Lipocalin-like domain-containing protein, from Chitinophaga: MKYLLLPVFLLICITACKKDNNTITDGASLPKQLNYLTGHWKSYASYYSFGGEPVWKPTENITYLTFNADGGYTNTGNSTYDHFELRATDVDTTLRIYKKGQQSDTAVFFISINENTLVLASRMCIEGCGDKYLREH
Starting minibinder: MAEFRAALRRSPRYYAEYRELIRPPRRIMSEREFLRRFEEILERHAGDNARLRRAFERMKRELA

Structure prediction before any mutation:
Amino acid sequence: MKYLLLPVFLLICITACKKDNNTITDGASLPKQLNYLTGHWKSYASYYSFGGEPVWKPTENITYLTFNADGGYTNTGNSTYDHFELRATDVDTTLRIYKKGQQSDTAVFFISINENTLVLASRMCIEGCGDKYLREH
Amino acid sequence: MAEFRAALRRSPRYYAEYRELIRPPRRIMSEREFLRRFEEILERHAGDNARLRRAFERMKRELA
Repeated sequence: MKYLLLPVFLLICITACKKDNNTITDGASLPKQLNYLTGHWKSYASYYSFGGEPVWKPTENITYLTFNADGGYTNTGNSTYDHFELRATDVDTTLRIYKKGQQSDTAVFFISINENTLVLASRMCIEGCGDKYLREH
Repeated sequence: MAEFRAALRRSPRYYAEYRELIRPPRRIMSEREFLRRFEEILERHAGDNARLRRAFERMKRELA
């Protein structure tokens, strides 16, 4: 019966990987690299956690992010910052957002880039918080 | 950051204010602005939470 347990386990994993988000899927995970970040992104949801499962809230006010190949950043909900940088370390790659000439005042995010979505998780959130965006084509 | 996280959970007044800071809709803030906001909350509650203060100061050094 060892072969029957493997098929059942695989079916459970496939079902568990199908998330309750019936209208939006992440798609495949992509490397944290400029060419995958570049483009336009529409706000979708925000989340926070207090040590358990994230609580997701739909975005109340739609905003759009643009990441340009030259390092330009725009956010229709926030005109304070106009540049970004991806910074790779031995541990992870972070997204840094700042106003040109004022890099001492930088917002820092952990990122997840997927085919269809982008998650920006604030590095300063103690138990996790962030925003999810949809890729625009 | 783990030590600060643990101390925060044992500090219900500070934790409540932290939760309001991170509730959507959230403003994008620099790390300096975040640290300033955290420090303001600590000053309101600092008299009864030396452990949280020490953990916060360690976190600041780790981020510097």

Everything said here about structure and binding, for better or worse, comes from computed predictions and not from measurements at the bench.

The E31P variant was compared with the starting design, which served as the first template. Its predicted binding was judged worse. E31 sits at the start of the binder's helix 3. In the template its backbone was hydrogen-bonded to the backbone of the target's T106, while its side chain formed a salt bridge with R123 and packed against V108 and M124. With proline there, none of these contacts could be placed with confidence. A likely reason is that proline has no charge to offer R123. The template kept E31.

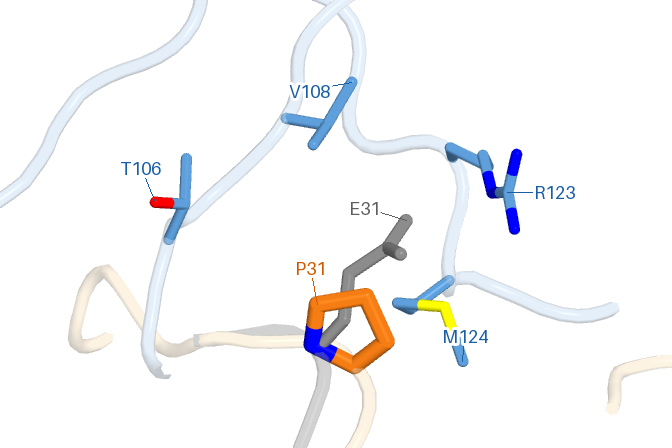
Close-up of E31P, with the old side chain in gray, the new one in orange and the target's T106, V108, R123 and M124 in blue. Each close-up shows one of several predicted models, with close polar atoms joined by dashes; the text counts only contacts that most of the models share.

The L35F variant is thought to leave this binder better able to bind the target. Position 35 is also in helix 3, where the leucine had packed on the target's M124. The phenylalanine made only slight contact with that methionine, so the mutated residue does not account for the gain by itself. Other contacts moved as well. The binder's M1 now packed on I126, Y18 hydrogen-bonded to the backbone of M124, and R32 packed on D105. In exchange, R26 lost a hydrogen bond to the backbone of G130, and L63 came away from M124. Which of these shifts mattered cannot be read from the contacts. F35 was carried forward into the template.

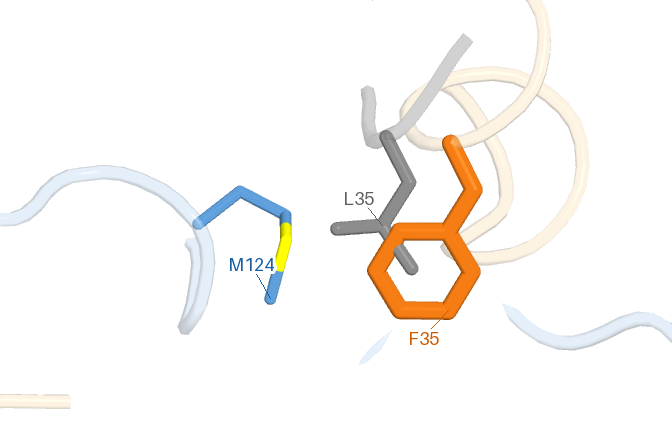
Close-up of L35F beside the target's M124.

Introducing F4W into the binder was predicted to lower its affinity for the target. F4 lies in helix 1 and packed on the target's I126, and the larger tryptophan packed on the same residue. Elsewhere, R26 regained its hydrogen bond to the backbone of G130 and packed on that glycine, and L63 packed on M124 again, while R32 lost its contact with D105. On paper that is more contact, not less, so the interface does not explain the drop. Phenylalanine stayed at position 4.

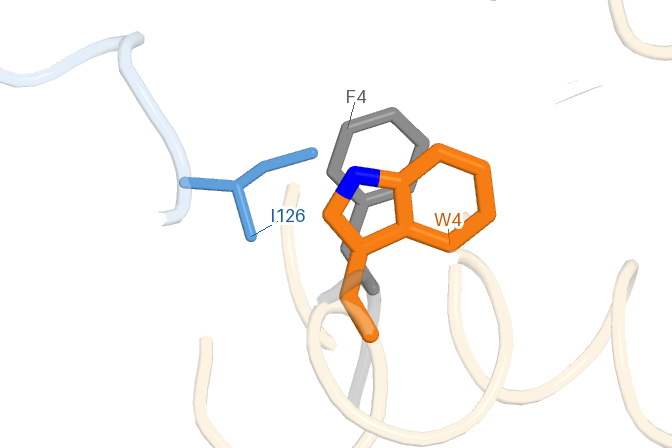
Close-up of F4W beside the target's I126.

The R27Y variant was set against the template, and its predicted binding was judged about equivalent. R27 is in the loop between helices 2 and 3 and had no steady contact with the target. The tyrosine found plenty: it packed on F109, S122, C125, C129 and D131, and also hydrogen-bonded to D131. An aromatic ring with a polar hydroxyl plausibly suits a patch that mixes greasy and acidic residues. Even so, the new contacts brought no predicted advantage, a reminder that a longer contact list is not the same as tighter binding. The template kept R27.

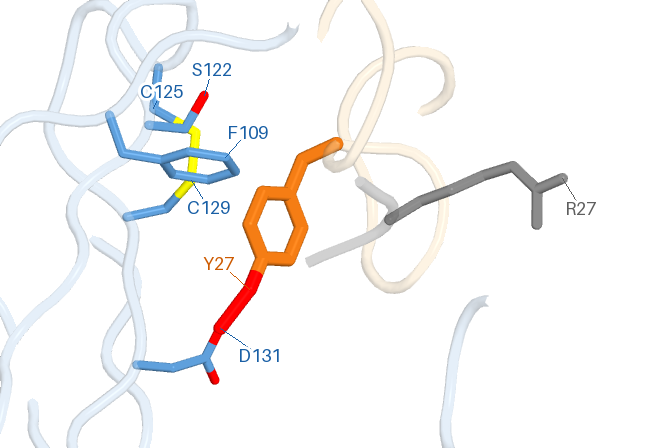
Close-up of R27Y with the target's F109, S122, C125, C129 and D131.

The variant combining R5L, I28K, M29L and F34V is thought to leave this binder far less able to bind the target. In the template, R5 of helix 1 packed on I126, I28 in the loop packed on Y81 and F109, M29 beside it made light contact with Y81 and A107, and F34 of helix 3 packed on M124. None of the four replacements could be placed reliably against the target. I28K put a charge where a greasy side chain had met an aromatic pair, which is a plausible source of trouble, but four mutations came together and the loss cannot be assigned to any one of them. All four were dropped.

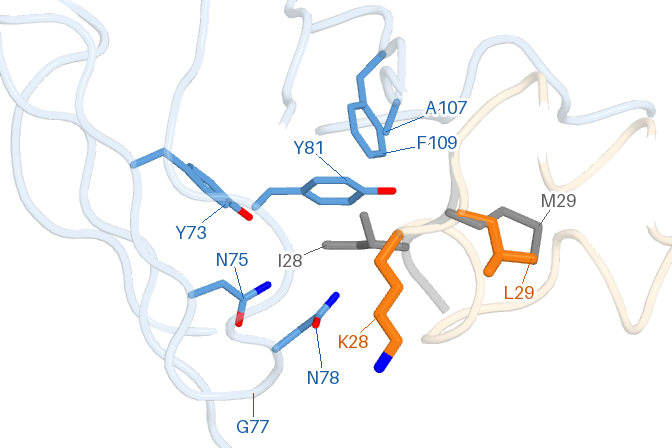
Close-up of I28K and M29L, with the target's Y73, N75, G77, N78, Y81, A107 and F109.

Introducing L63F into the binder was predicted to lower its affinity for the target. L63 is near the end of helix 4, the binder's last, and packed on the target's R123. The phenylalanine kept that contact and added M124, and the binder's F35 also packed on M124 more firmly. The contacts therefore grew while the prediction fell, and nothing in them says why. Leucine stayed at position 63.

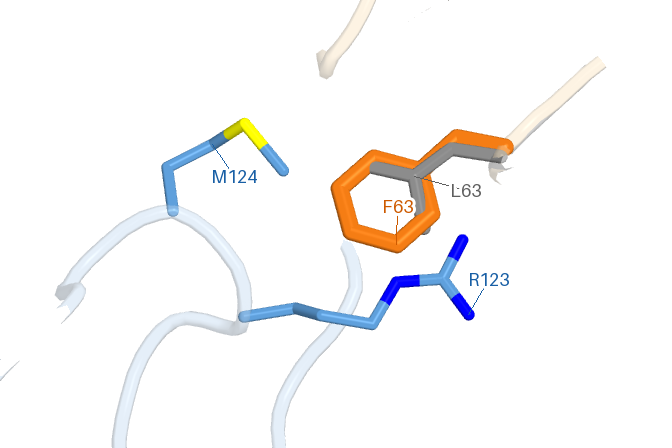
Close-up of L63F with the target's R123 and M124.

The R32K variant was set against the template, and its predicted binding was judged about equivalent. R32 follows E31 in helix 3 and packed on the target's D105. Lysine packed on the same aspartate. Both side chains are long and positively charged, which probably explains why the exchange made so little difference. R32 remained in the template.

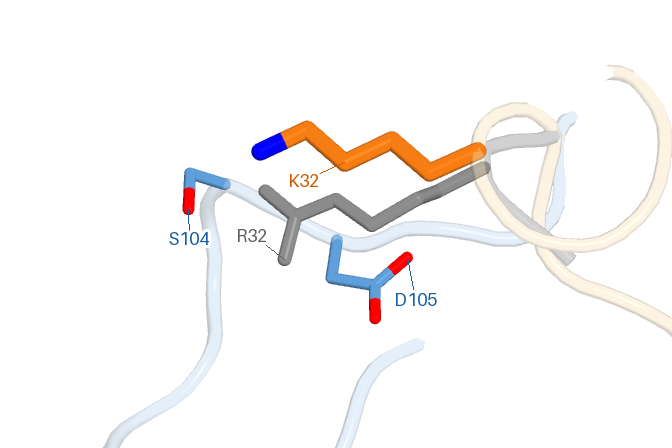
Close-up of R32K with the target's S104 and D105.

The variant combining R26L, M29Q, S30I and F34N is thought to leave this binder far less able to bind the target. R26, in the loop, had packed on C129 and formed a salt bridge with D131. S30, at the end of that loop, had bonded through its backbone to Y81, hydrogen-bonded to D105, and packed on D105 and T106. M29 touched Y81 and A107 lightly, and F34 packed on M124. No dependable contact was predicted for any of the new residues. Leucine cannot pair with D131, and isoleucine's side chain cannot hydrogen-bond to D105, so polar partners were probably left unmet. How much each mutation contributed is unknown, and none was kept.

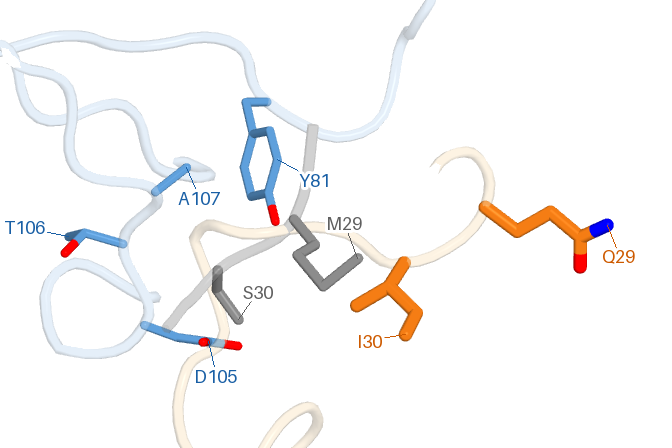
Close-up of S30I and M29Q, with the variant laid onto the earlier design's pose and the target's Y81, D105, T106 and A107 shown.

Introducing F4E, R9Q, Y18F and E31S together was predicted to lower the binder's affinity for the target by a large margin. The template's F4 packed on I126, and R9, also in helix 1, held a salt bridge with E127. Y18 of helix 2 hydrogen-bonded to the backbones of M124 and I126 and packed on I126, while E31 kept its links to T106, V108, R123 and M124. None of the replacements settled into a trustworthy position. The set removed both charged partners, R9 for E127 and E31 for R123, along with the hydroxyl of Y18, so a loss of polar pairing is a reasonable guess. The four effects cannot be separated. The template was unchanged.

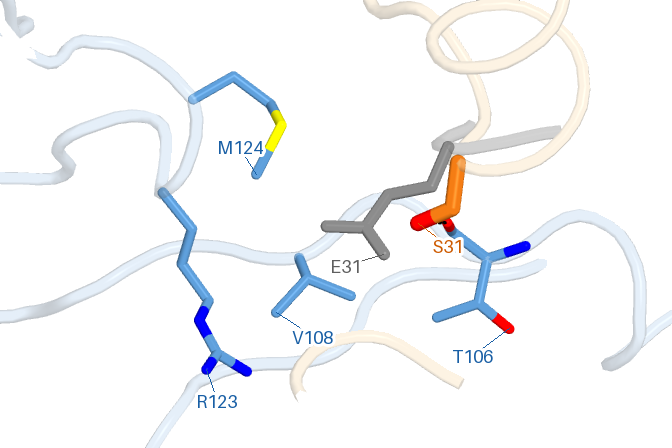
Close-up of E31S with the target's T106, V108, R123 and M124.

The variant combining Y15R, P25Y, I28M and S30I was compared with the template. Its predicted binding was judged far worse. Y15 in helix 2 had packed on E127, P25 in the loop had no steady contact, I28 had packed on Y81 and F109, and S30 had made its bonds to Y81 and D105. Again, no reliable contacts could be assigned to the new side chains. Isoleucine at position 30 gives up the serine's hydroxyl next to D105, which may have contributed, although the other three mutations could have done as much or more. None was carried forward.

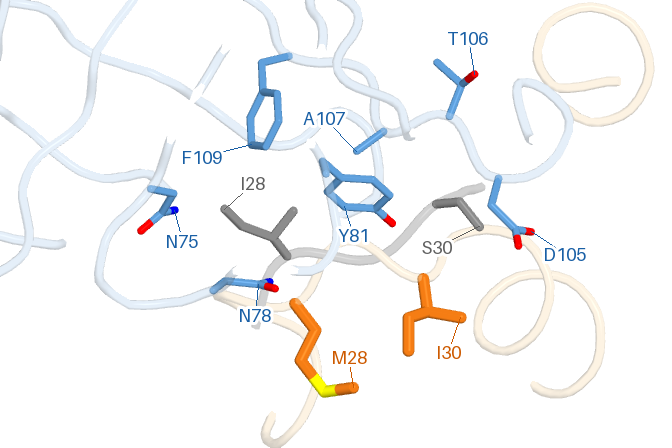
Close-up of I28M and S30I, with the target's N75, N78, Y81, D105, T106, A107 and F109.

The Y18K variant is thought to leave this binder less able to bind the target. The tyrosine's hydrogen bonds to the backbones of M124 and I126 and its packing on I126 all disappeared, and the lysine found no steady contact in their place. The whole binder also shifted on the target. I22 moved off C125 and onto I126 and E127, R23 packed on F50, and both R5 on I126 and Y15 on E127 let go. Lysine has no aromatic ring to lay against I126, which probably contributed. Y18 stayed in the template.

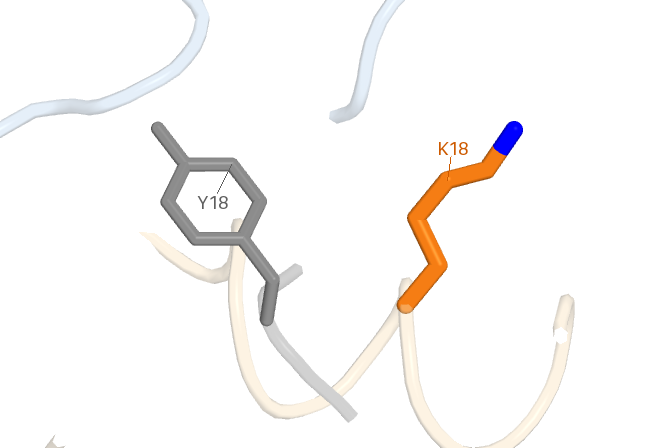
Close-up of Y18K, with the old binder laid onto the new pose and no target residue near enough to be drawn.

Introducing F35Y into the binder was predicted to leave its affinity for the target about the same. The phenylalanine carried forward earlier made only slight contact with M124, and so did the tyrosine. The two side chains are alike in size and both aromatic, so an extra hydroxyl at a lightly used spot probably had little to act on. F35 was retained.

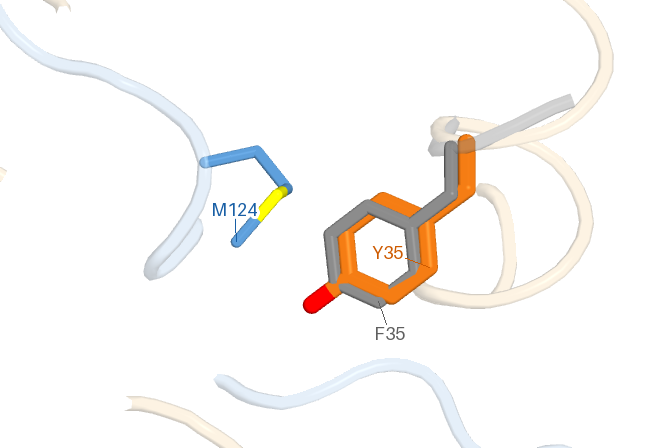
Close-up of F35Y beside the target's M124.

The variant combining Y15A, I28F, F35L and L63F was compared with the template. Its predicted binding was judged far worse. This time the new side chains could be placed. A15 kept only a light touch on F50 where Y15 had packed on E127. F28 packed on F109 and L120, with a backbone hydrogen bond to N78, but no longer reached Y81. L35, a return to the starting residue, had no steady contact, and F63 packed on R123 and M124. Elsewhere, the salt bridge from R9 to E127 was lost, as was the bond from Y18 to the backbone of M124, while Y18 gained packing on F50 and F38 on I126. Alanine is too small to replace the tyrosine's contact, but L63F had already been predicted to weaken binding alone, and the shares of the others are unknown. The template stood.

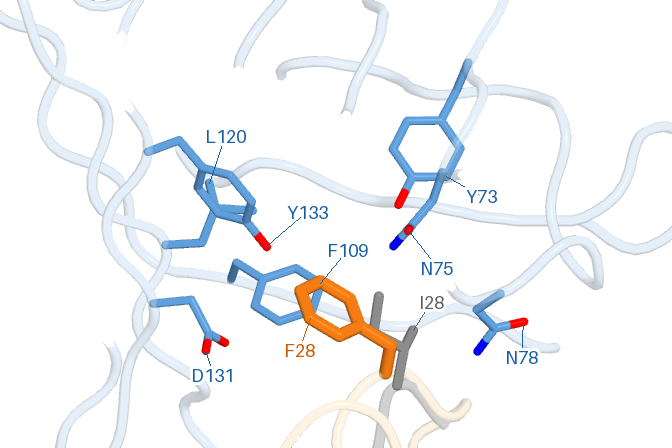
Close-up of I28F with the target's Y73, N75, N78, F109, L120, D131 and Y133.

The R32N variant is thought to leave this binder better able to bind the target. The arginine had packed on D105, and asparagine kept that packing while adding a hydrogen bond to the same aspartate. Lysine, tried here earlier, had packed without such a bond and made no real difference. The inference is that a short, polar side chain suits D105 better than a long, charged one. N32 joined F35 in the template.

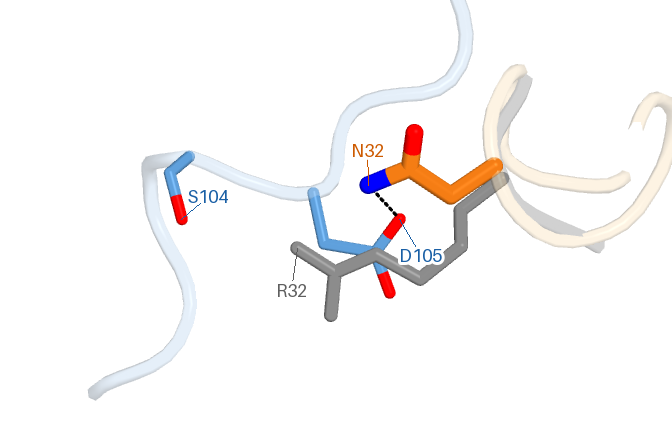
Close-up of R32N with the target's S104 and D105.

Introducing S30P, E31D, R51Y and L63F together was predicted to lower the binder's affinity for the target by a large margin. S30 and E31 held their familiar bonds to Y81, D105, T106 and R123, R51 in helix 4 had no steady contact, and L63 packed on R123. None of the replacements had a contact that could be relied on. Aspartate keeps the negative charge of E31 but is shorter, so it may not have reached R123 as well. That is only one candidate among four, and proline also removes the hydroxyl of S30. The template did not change.

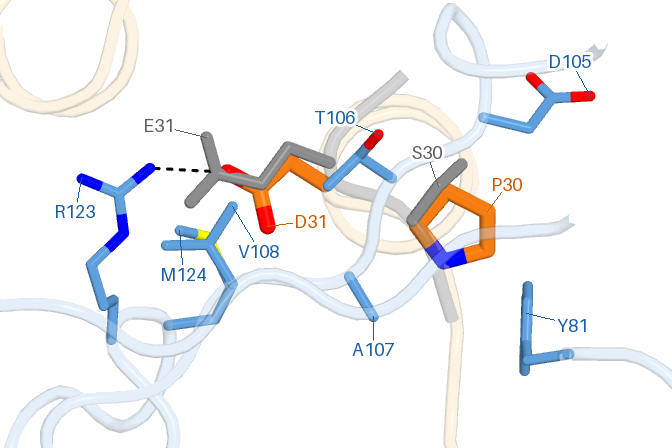
Close-up of E31D and S30P, with the target's Y81, D105, T106, A107, V108, R123 and M124.

The R27Y variant, now built on the template with N32, was scored again. Its predicted binding was judged about equivalent. As before, an arginine without steady contacts gave way to a tyrosine that packed on F109, S122, C125 and C129 and hydrogen-bonded to D131. The result matched the earlier one: the ring fits this patch, yet its contacts alone did not move the prediction. R27 stayed for the time being.

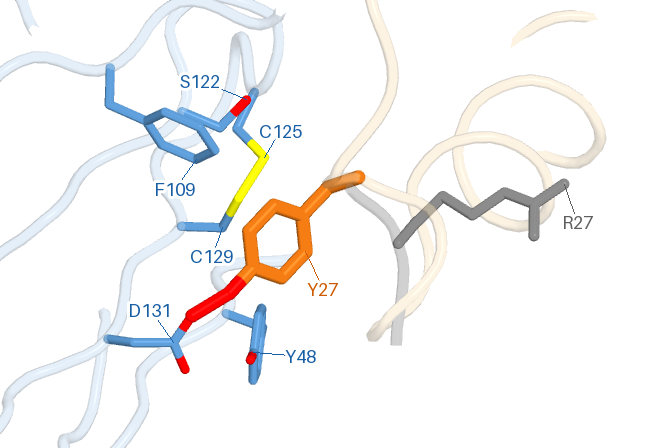
Close-up of R27Y on the updated template, with the target's Y48, F109, S122, C125, C129 and D131.

The variant combining Y18L, M29Y, S30H and E31Y is thought to leave this binder far less able to bind the target. It replaced Y18, with its bonds to the backbones of M124 and I126, and the neighboring pair S30 and E31, with their bonds to Y81, D105, T106 and R123. It also replaced M29, which contributed little. No new contact could be assigned with confidence. Leucine cannot hydrogen-bond through its side chain and tyrosine has no charge for R123, so several polar links were probably lost at once, though their separate weights are unknown. All four were set aside.

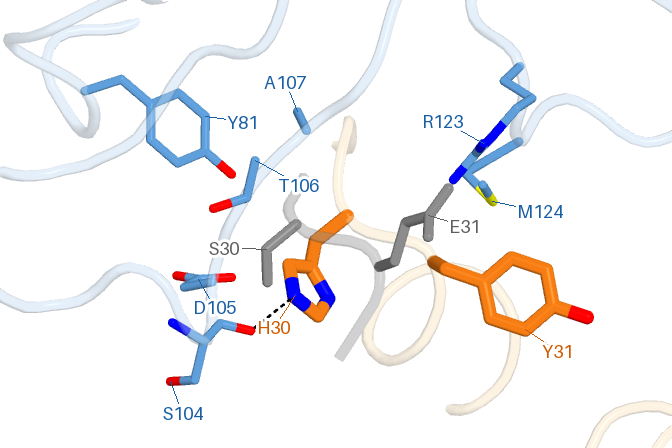
Close-up of S30H and E31Y, with the target's Y81, S104, D105, T106, A107, R123 and M124.

Introducing F4W, Y14P, I22L and R27Y together was predicted to raise the binder's affinity for the target. W4 touched I126 only lightly, where F4 had packed on it. P14, at the start of helix 2, had no steady contact, and neither had Y14. L22 packed on M124 as well as C125, where I22 had reached only C125. Y27 packed on F109, S122, C129, G130 and D131, and hydrogen-bonded to both the side chain and the backbone of D131. Y15 exchanged its packing on E127 for a hydrogen bond, and M1 left I126. F4W alone had been predicted to weaken binding and R27Y alone to change little, so the gain may lie in Y14P, in I22L or in the combination. All four mutations entered the template.

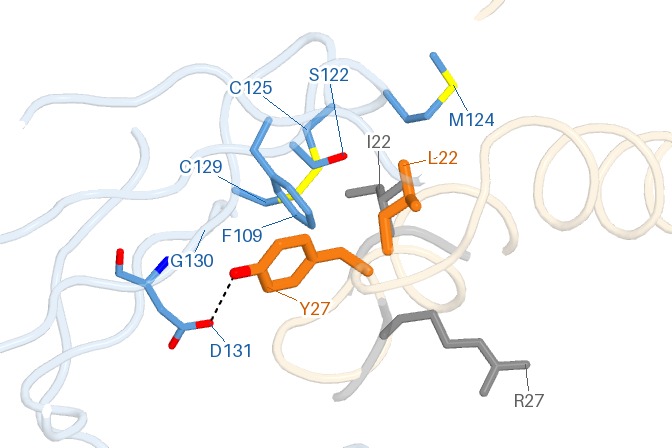
Close-up of R27Y and I22L, with the target's F109, S122, M124, C125, C129, G130 and D131.

The R23Y variant was compared with this template. Its predicted binding was judged worse. R23, where helix 2 gives way to the loop, had packed on F50, and the tyrosine made no steady contact. Nearby, P24 lost its packing on S46 and Y48, and Y15 lost its hydrogen bond to E127. The drop fits this loss of contact, although why tyrosine failed to hold F50 is not clear. R23 was kept.

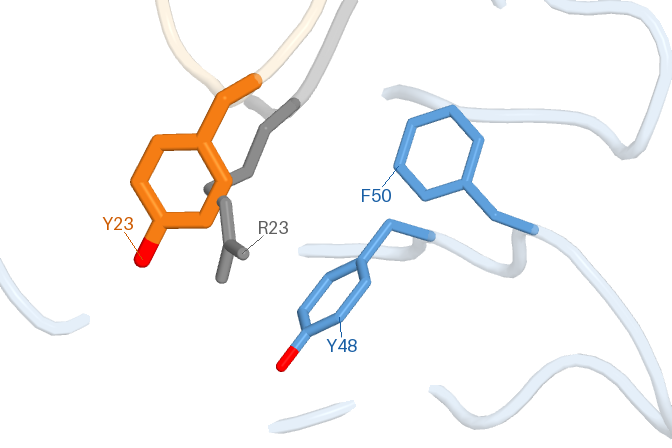
Close-up of R23Y with the target's Y48 and F50.

The best design overall was therefore the template carrying F4W, Y14P, I22L, R27Y, R32N and L35F, predicted to bind far better than the starting design.

Final design: MAEWRAALRRSPRPYAEYRELLRPPRYIMSENEFFRRFEEILERHAGDNARLRRAFERMKRELA

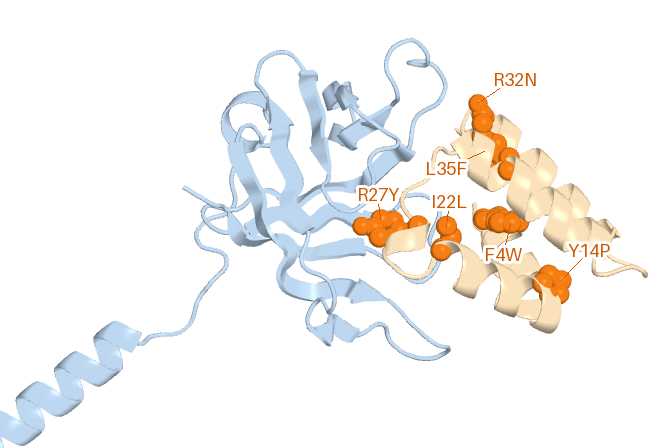
The whole final complex, with the target in pale blue, the binder in pale orange and the side chains that differ from the start as orange spheres.

For the next binder against this target, the predictions favor leaving the junction of loop and helix 3 alone. E31 answers R123 with a negative charge. Proline there was predicted to weaken binding on its own, and serine, aspartate and tyrosine each appeared in groups that fell far. S30 bonds to Y81 and D105, and every group that replaced it also fell far, though it was never tested alone. Next to them, position 32 favors a short polar side chain facing D105: asparagine was predicted to improve on arginine, while lysine only matched it.

Around I126 and E127, the predictions favor a tyrosine at position 18, which both packs and hydrogen-bonds; lysine was a loss alone. R9 is worth keeping as a positive partner for E127, with less certainty, since it was replaced only within a group. I28, against Y81 and F109, and F34, against M124, look like greasy positions to preserve, again on evidence from groups alone.

An aromatic residue at 35 was favored over leucine, with phenylalanine and tyrosine equivalent, while position 63 favored leucine over phenylalanine. R23 should stay on F50. Tyrosine at 27 suits the patch around F109 and D131 and did no predicted harm, but it showed no benefit alone. Tryptophan at 4 is acceptable only in the company it was tested in. What to avoid, above all, is stripping out the polar and charged partners of D105, R123 and E127, or trusting added contacts as proof of a better binder.